# Substitutions in a nanobody designed against TfoX

The target was competence protein TfoX from Bacillota, possibly a single domain: MGTPKNVAEELIAGVADVRIRAMMGEWLVYFREKMVGTIEDGHLYVTIVPAAEELLPNAVRQSPHAGAKPRLRVENVSDKAFLYALFAAMWEELPANRRKTLR

The starting binder was a nanobody: QVQLQESGGGLVQAGGSLRLSCAASGRTSSILITGWFRQAPGKEREFVAAITSSGSYINYADSVKGRFTISRDNAKNTVYLQMNSLKPEDTAVYYCAAIVYSERPGRWQYWGQGTQVTVSS

This is the structural model for those sequences.
């Protein structure tokens, strides 16, 4: 269970503006400060939004773990330009990352 | 930073074929995905087909699968839509659009002006 760091890093290697954050042996994936999905058990899952459905019309809908909301599983993670395009297309349709600003 | 220009539209009889071209200029290396959309009178613009710059991903709307083929010529910075077995319901203005690397992420940041395709019965 889980995703080793090197596996997660290789998955997003070559994709600009992406960072990952550890979460209980798995990884949160952020593109330009919005969460686009997770890497769980070595698989990339993205939030279901219209842009993702348009670009991944045949993707399997799957909960990455028990109790999680369904996501789209991205099968082709080798095309890094596609991954960037996917995340960029989703960005406008994702909620803003709302953080409390200290004064 | 990216300009798109469609060509190849026109009048054709049902059952006929047309080939649309989408020529890109400007920062063409920033293009990640090129797509075709169409808009018939009184209808919303709808997705037709898309191809990545690498060619590794191609997708079609169900209404055109088996009849339309998207392809690319990277040396000419041009994406093509080969439309076969045309039907009157394919009549629309066809637009090409691009998803690019940019400071402002989003989808379909650049659009061509459109080319009219008219399919007569």
């Amino acid at each position: 269970m889980g995703t080793p760091k090197n596996v997660a890093e290789e998955l997003i290697a070559g994709v600009a503006d992406v960072r990952i954050r550890a979460m209980m042996g798995e990884w949160l994936v952020y593109f330009r400060e919005k969460m686009v999905g997770t890497i769980e058990d070595g698989h990339l899952y993205v939030t279901i939004v219209p842009a993702a459905e348009e670009l991944l019309p045949n993707a399997v809908r799957q909960s990455p773990h028990a109790g999680a909301k369904p996501r789209l599983r991205v099968e082709n993670v080798s095309d890094k330009a596609f991954l960037y395009a996917l995340f960029a297309a989703m960005w406008e349709e994702l909620p803003a990352n709302r953080r409390k600003t200290l004064r | 930073q990216v300009q798109l220009q469609e060509s190849g539209g026109g009048l054709v009889q049902a059952g006929g074929s047309l080939r649309l071209s989408c020529a890109a200029s400007g920062r063409t290396s920033s293009i990640l995905i090129t797509g075709w959309f169409r808009q018939a009178p009184g209808k919303e613009r709808e997705f037709v087909a898309a191809i990545t710059s690498s060619g590794s991903y191609i997708n079609y709307a169900d209404s055109v699968k088996g009849r339309f083929t998207i392809s690319r010529d990277n040396a000419k910075n041009t994406v093509y839509l080969q439309m076969n077995s045309l039907k009157p319901e394919d009549t629309a203005v066809y637009y090409c659009a691009a998803i690019v690397y940019s400071e402002r992420p989003g989808r379909w940041q650049y659009w061509g002006q459109g080319t009219q395709v008219t399919v007569s019965s």

The site comprised a largely nonpolar helical surface on TfoX (Leu55, Phe82, Tyr84, Ala85, Ala88, Ala89), bordered by Arg32 and the acidic Glu54, Asp79, Glu92 and Glu93. All structures and binding outcomes were computed, not measured. Each variant was made from, and compared with, the best design so far, the incumbent. Numbering is sequential along each chain, and substitutions always refer to the binder.

## 1. Positions 57 and 105

Combining p.Tyr57Lys and p.Pro105Phe gave a far poorer predicted binder, with no reliable pose. Binder Tyr57 had hydrogen-bonded to the backbone of target Leu55 and rested against Phe82. Binder Pro105 had nestled among target Phe31, Arg32, Ala88 and Trp91, where phenylalanine may have been too bulky.

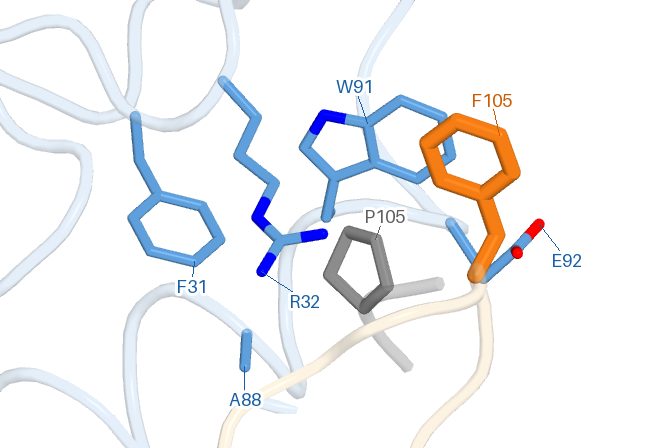
Substitution p.Pro105Phe overlaid on the earlier pose near target Phe31, Arg32 and Trp91 (old side chain gray, new orange, target blue). Here and below, any dashes link polar atoms that lie close in one sampled model; the text counts only contacts that most of the models share.

## 2. Positions 58, 99, 101 and 103

The variant carrying p.Ile58Thr, p.Ile99Leu, p.Tyr101Gly and p.Glu103Gly scored far below the incumbent and could not be placed confidently. Binder Ile99 had contacted target Leu55 and Ala85, and binder Tyr101 target Tyr84. The glycines may have loosened CDR3.

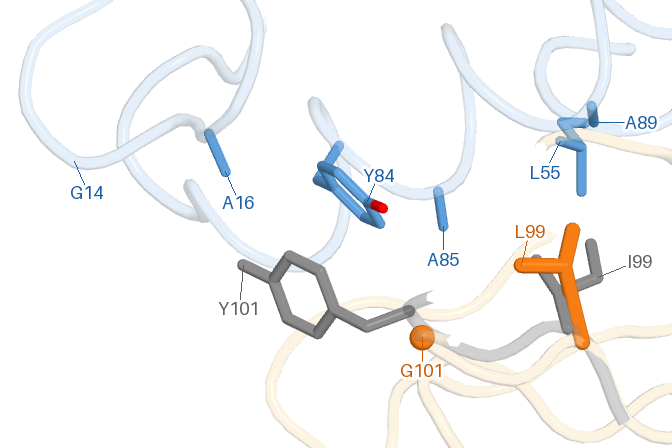
Substitutions p.Ile99Leu and p.Tyr101Gly near target Leu55, Tyr84 and Ala85.

## 3. Positions 56 and 100–102

Together, p.Ser56Gly, p.Val100Ala, p.Tyr101Gly and p.Ser102Gly scored far lower, leaving the pose uncertain. They removed the binder's Ser56 hydroxyl, which had bonded to target Asp79, and the ring beside target Tyr84.

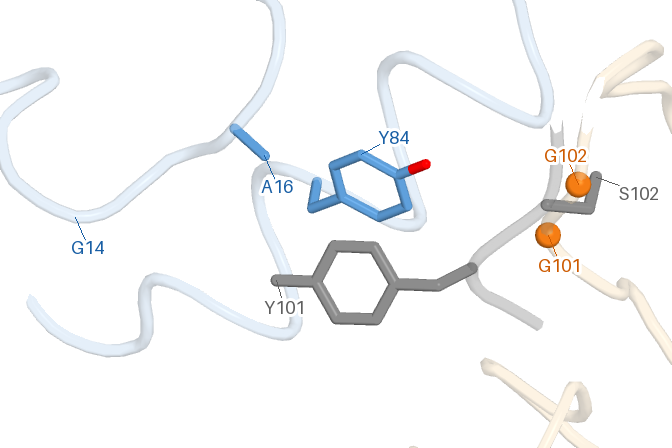
Substitutions p.Ser102Gly and p.Tyr101Gly near target Ala16 and Tyr84.

## 4. Positions 33, 101, 105 and 107

With p.Ile33Leu, p.Tyr101Gln, p.Pro105Ser and p.Arg107Asn, the nanobody was a much poorer predicted binder, lacking a credible pose. Its Arg107 had formed salt bridges with target Glu54 and Glu93, which neutral asparagine could not replace. Losing the proline may also have contributed.

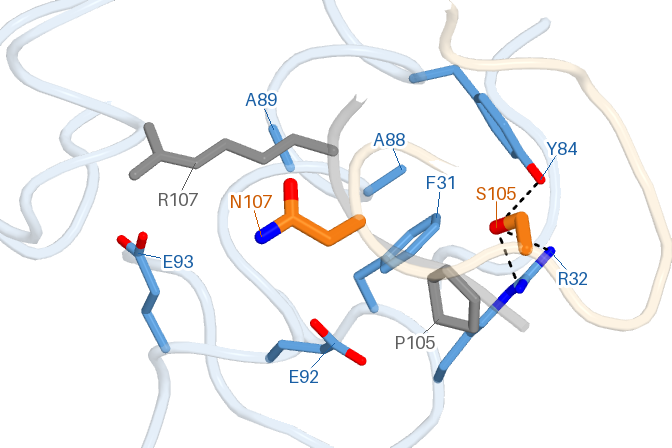
Substitutions p.Pro105Ser and p.Arg107Asn near target Phe31, Ala88 and Glu93.

## 5. Positions 52 and 102

The pair p.Thr52Ser and p.Ser102Gly scored far above the starting design and became the incumbent. Binder Thr52 had leaned on target Phe82, whereas serine hydrogen-bonded to Asp79. Binder Ser56 gained a backbone hydrogen bond to target Asn76. Binder Gly102 lost serine's backbone bond to target Arg32 and only grazed Tyr84. The smaller residue 52 may have let CDR2 settle better, although neither substitution was tested alone.

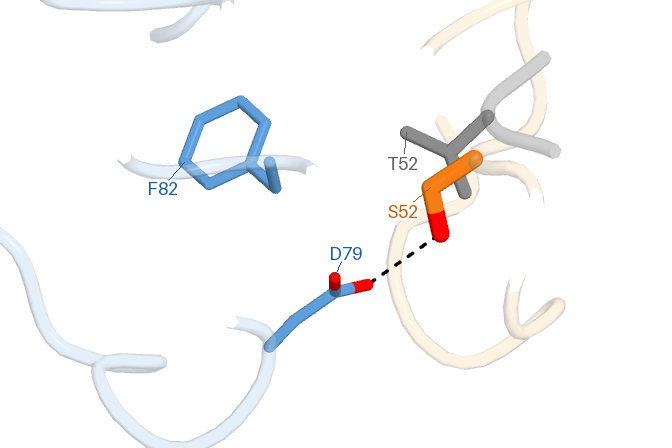
Substitution p.Thr52Ser beside target Asp79 and Phe82.

## 6. Positions 52 and 106

A far poorer predicted binder, with no dependable pose, resulted from p.Ser52Asp and p.Gly106Ser. Aspartate replaced a hydrogen-bond donor to target Asp79 with a like charge. Binder Gly106 had bonded backbone to backbone with target Ala88, an approach that may leave no room for a side chain.

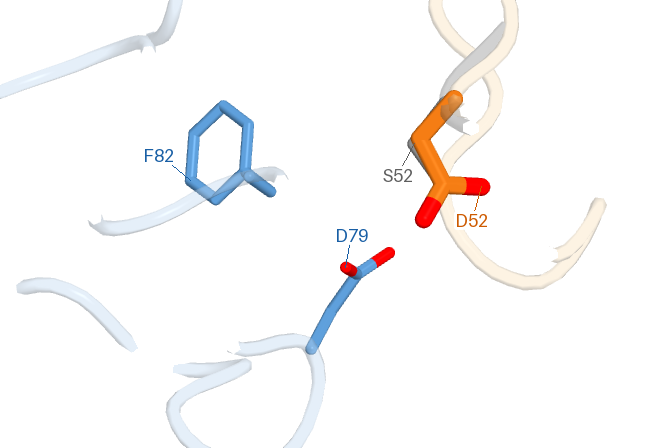
Substitution p.Ser52Asp overlaid on the earlier pose beside target Asp79 and Phe82.

## 7. Positions 52, 59, 101 and 102

The set p.Ser52Asp, p.Asn59Tyr, p.Tyr101Asp and p.Gly102Gln scored about level with the incumbent, which was retained. Binder Asp52 lay near target Asp79, and binder Ser54 lost its bond to that acid. Perhaps in compensation, binder Asp101 formed a salt bridge with target Arg32 and a hydrogen bond to Tyr84, while the backbone of binder Gln102 bonded to target Arg32. Binder Tyr59 kept the contact with target Pro57. This tolerance of Asp52 cast suspicion on p.Gly106Ser in variant 6.

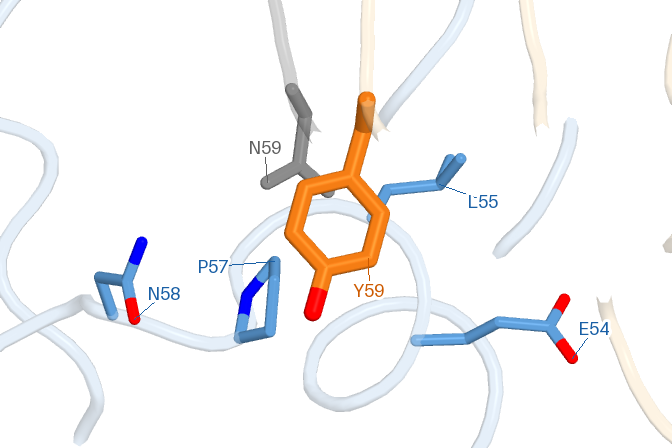
Substitution p.Asn59Tyr near target Glu54 and Pro57.

## 8. Positions 33, 52, 99 and 106

Introducing p.Ile33Trp, p.Ser52Ile, p.Ile99Asp and p.Gly106Glu gave a much lower-scoring variant without a trustworthy pose. Binder Ile33 and Ile99 had covered the nonpolar surface around target Ala85, probably a poor home for a large ring or a charge. The serine hydroxyl and the glycine were also lost.

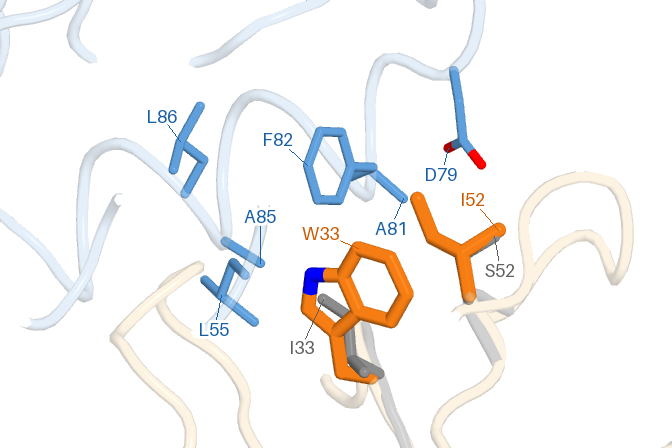
Substitutions p.Ile33Trp and p.Ser52Ile overlaid on the earlier pose near target Asp79, Phe82 and Ala85.

## 9. Positions 56, 57, 105 and 106

The combination of p.Ser56Arg, p.Tyr57Phe, p.Pro105Ile and p.Gly106Ala also scored far below the incumbent, its placement unresolved. It removed hydroxyls that had bonded to target Asp79 and the Leu55 backbone, and altered the binder's Pro105–Gly106 segment near target Trp91 and Ala88.

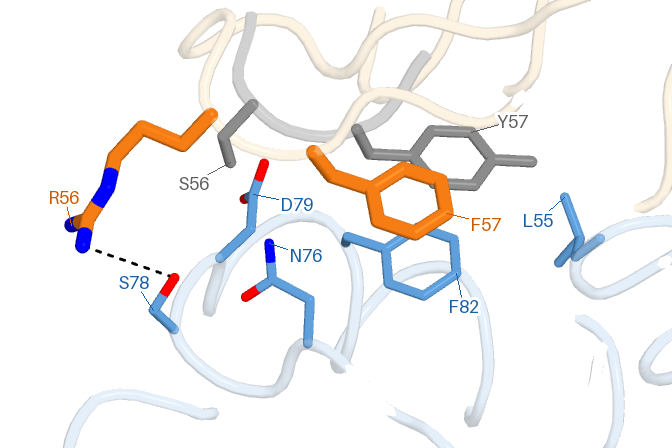
Substitutions p.Tyr57Phe and p.Ser56Arg near target Leu55, Asp79 and Phe82.

## 10. Positions 32 and 101

With p.Leu32Lys and p.Tyr101Lys, the nanobody was a better predicted binder and became the incumbent. Its Lys32 kept leucine's contacts with target Ala81 and Tyr84 but not Ala85, while its Lys101 lay against target Tyr84 and Ala16. Binder Asn59 gained a hydrogen bond to the backbone of target Glu54. Neither lysine formed a salt bridge, but their aliphatic stems could pack while their charges may have complemented the acidic site.

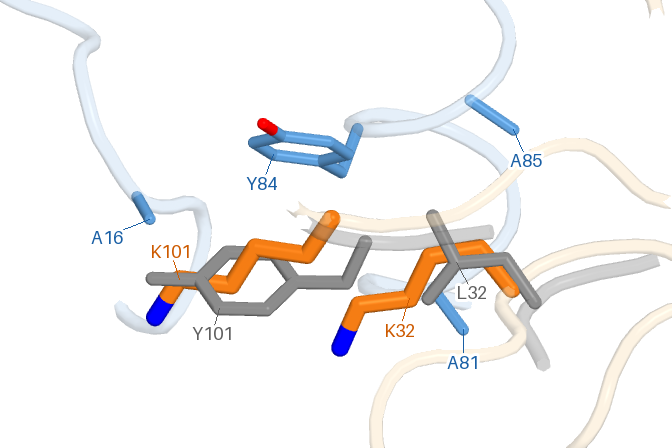
Substitutions p.Leu32Lys and p.Tyr101Lys near target Ala16, Ala81 and Tyr84.

## 11. Positions 52 and 101

Pairing p.Ser52Thr with p.Lys101Ala scored far lower. Threonine kept the hydrogen bond to target Asp79 and touched Phe82, while alanine reached Tyr84 but not Ala16. Binder Ile33 lost contact with target Phe82, and binder Tyr57 its packing against target Leu55. Either threonine's extra methyl or the missing lysine could have been responsible.

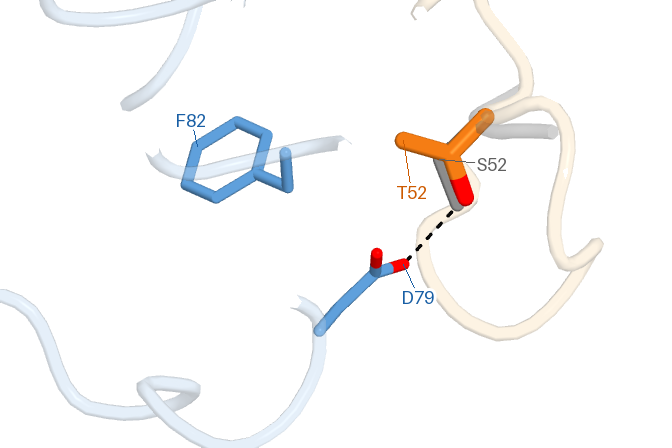
Substitution p.Ser52Thr beside target Asp79 and Phe82.

## 12. Positions 57 and 101

The substitutions p.Tyr57Phe and p.Lys101Pro made a far poorer predicted binder with no convincing pose. Phenylalanine lacked the hydroxyl that had bonded to the backbone of target Leu55, and proline may have distorted CDR3 beside target Tyr84.

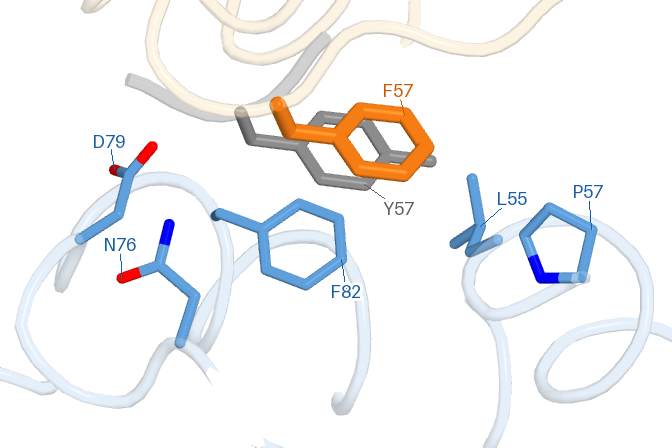
Substitution p.Tyr57Phe near target Leu55 and Phe82.

## 13. Positions 32 and 52

Carrying p.Lys32Tyr and p.Ser52Lys, this variant scored well below the incumbent, by a large margin, and adopted a different pose. Binder residue 32 left target Ala81 and Tyr84 for Glu54 and Leu55. Binder Lys52 made no stable contact, so opposite charge did not preserve the link to target Asp79.

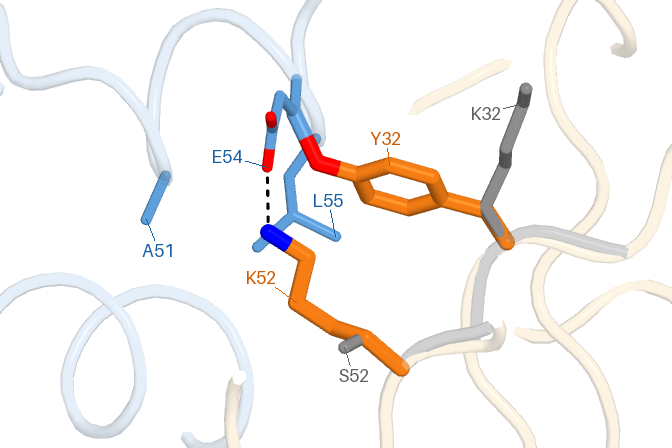
Substitutions p.Lys32Tyr and p.Ser52Lys, with the old binder overlaid on the new pose, and target Ala51, Glu54 and Leu55.

## 14. Positions 33, 54, 58 and 107

Together, p.Ile33Leu, p.Ser54Gly, p.Ile58Thr and p.Arg107Lys scored above the incumbent and replaced it. Binder Leu33 exchanged target Phe82 for Leu55 while keeping Ala85, and binder Lys107 preserved the salt bridges to target Glu54 and Glu93. Binder residue 58 still made no lasting contact. Binder Gly54 gave up serine's bond to target Asp79, and binder Trp108 lost its bond to target Glu54. However, binder Ser56 gained a backbone bond to target Asp79 and binder Ser52 met target Phe82, suggesting that CDR2 had reseated.

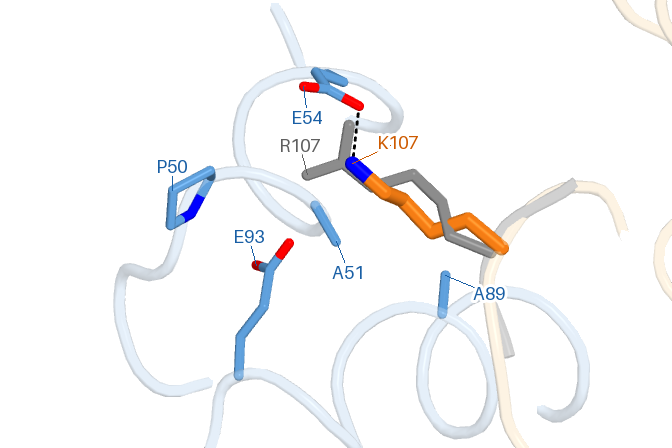
Substitution p.Arg107Lys near target Glu54, Ala89 and Glu93.

## 15. Positions 55 and 102

A much poorer predicted binder, which could not be positioned reliably, followed from p.Gly55Thr and p.Gly102Tyr. The glycines had only brushed the target, the first at Asp79 and the second at Arg32 and Tyr84. Such slight contacts did not explain the loss, though crowding or backbone strain was possible.

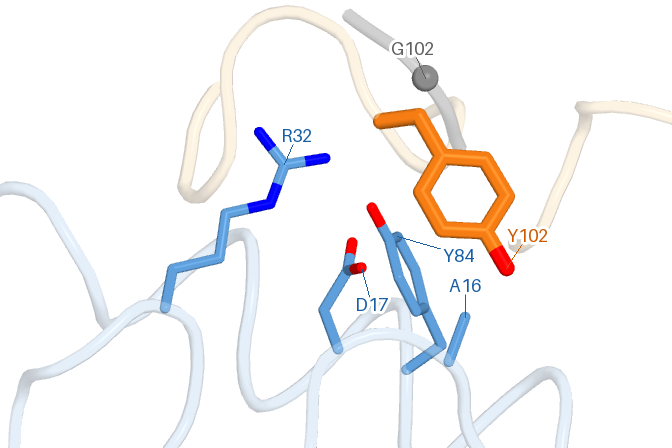
Substitution p.Gly102Tyr overlaid on the earlier pose near target Arg32 and Tyr84.

## 16. Positions 32, 54, 101 and 107

The reversions p.Lys32Leu, p.Gly54Ser, p.Lys101Tyr and p.Lys107Arg scored far below the incumbent. Binder Leu32, Ser54 and Arg107 regained contacts with target Ala85, Asp79 and Ala51, respectively. Yet binder Ser52 left target Phe82, and binder Ser56 lost its bond to target Asn76 and its backbone bond to Asp79. The seating of CDR2, or the lost positive charge, may have outweighed the recovered contacts.

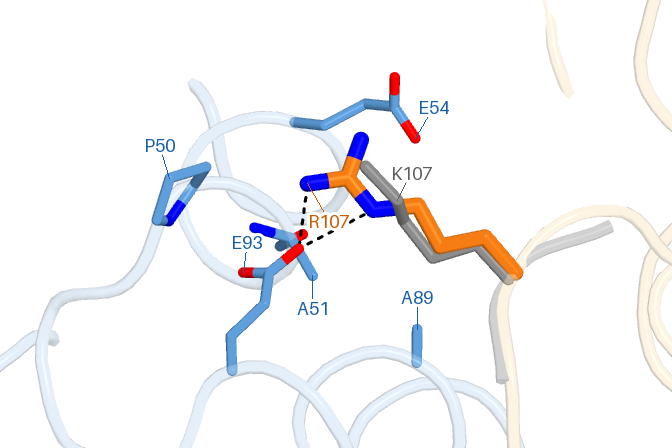
Substitution p.Lys107Arg near target Ala51, Glu54 and Glu93.

## What the predictions favored

Variant 14, incorporating the substitutions of variants 5 and 10, was best overall and scored far above the starting design, with a confidently predicted interface: QVQLQESGGGLVQAGGSLRLSCAASGRTSSIKLTGWFRQAPGKEREFVAAISSGGSYTNYADSVKGRFTISRDNAKNTVYLQMNSLKPEDTAVYYCAAIVKGERPGKWQYWGQGTQVTVSS

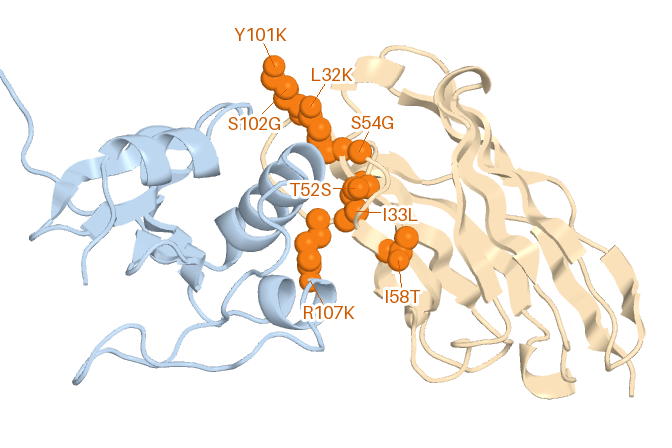
The final complex, with the target pale blue, the binder pale orange and side chains differing from the start as orange spheres.

Because substitutions always came in groups, individual preferences remained inferences. In CDR2, the predictions favored small hydroxyl-bearing residues at 52 and 56 facing target Asp79, glycine at 54, and Tyr57 spanning target Phe82 and the Leu55 backbone. They favored aliphatic residues at binder 33 and 99 over target Ala85, lysines at binder 32 and 101 flanking target Tyr84, and a cation at binder 107 between target Glu54 and Glu93.

Binder Pro105 and Gly106 appeared worth preserving against target Trp91 and Ala88, since every variant altering either scored far lower. The predictions likewise argued against bulky residues at binder 52, removal of the Tyr57 hydroxyl, and a charge at 99 on the target's nonpolar surface.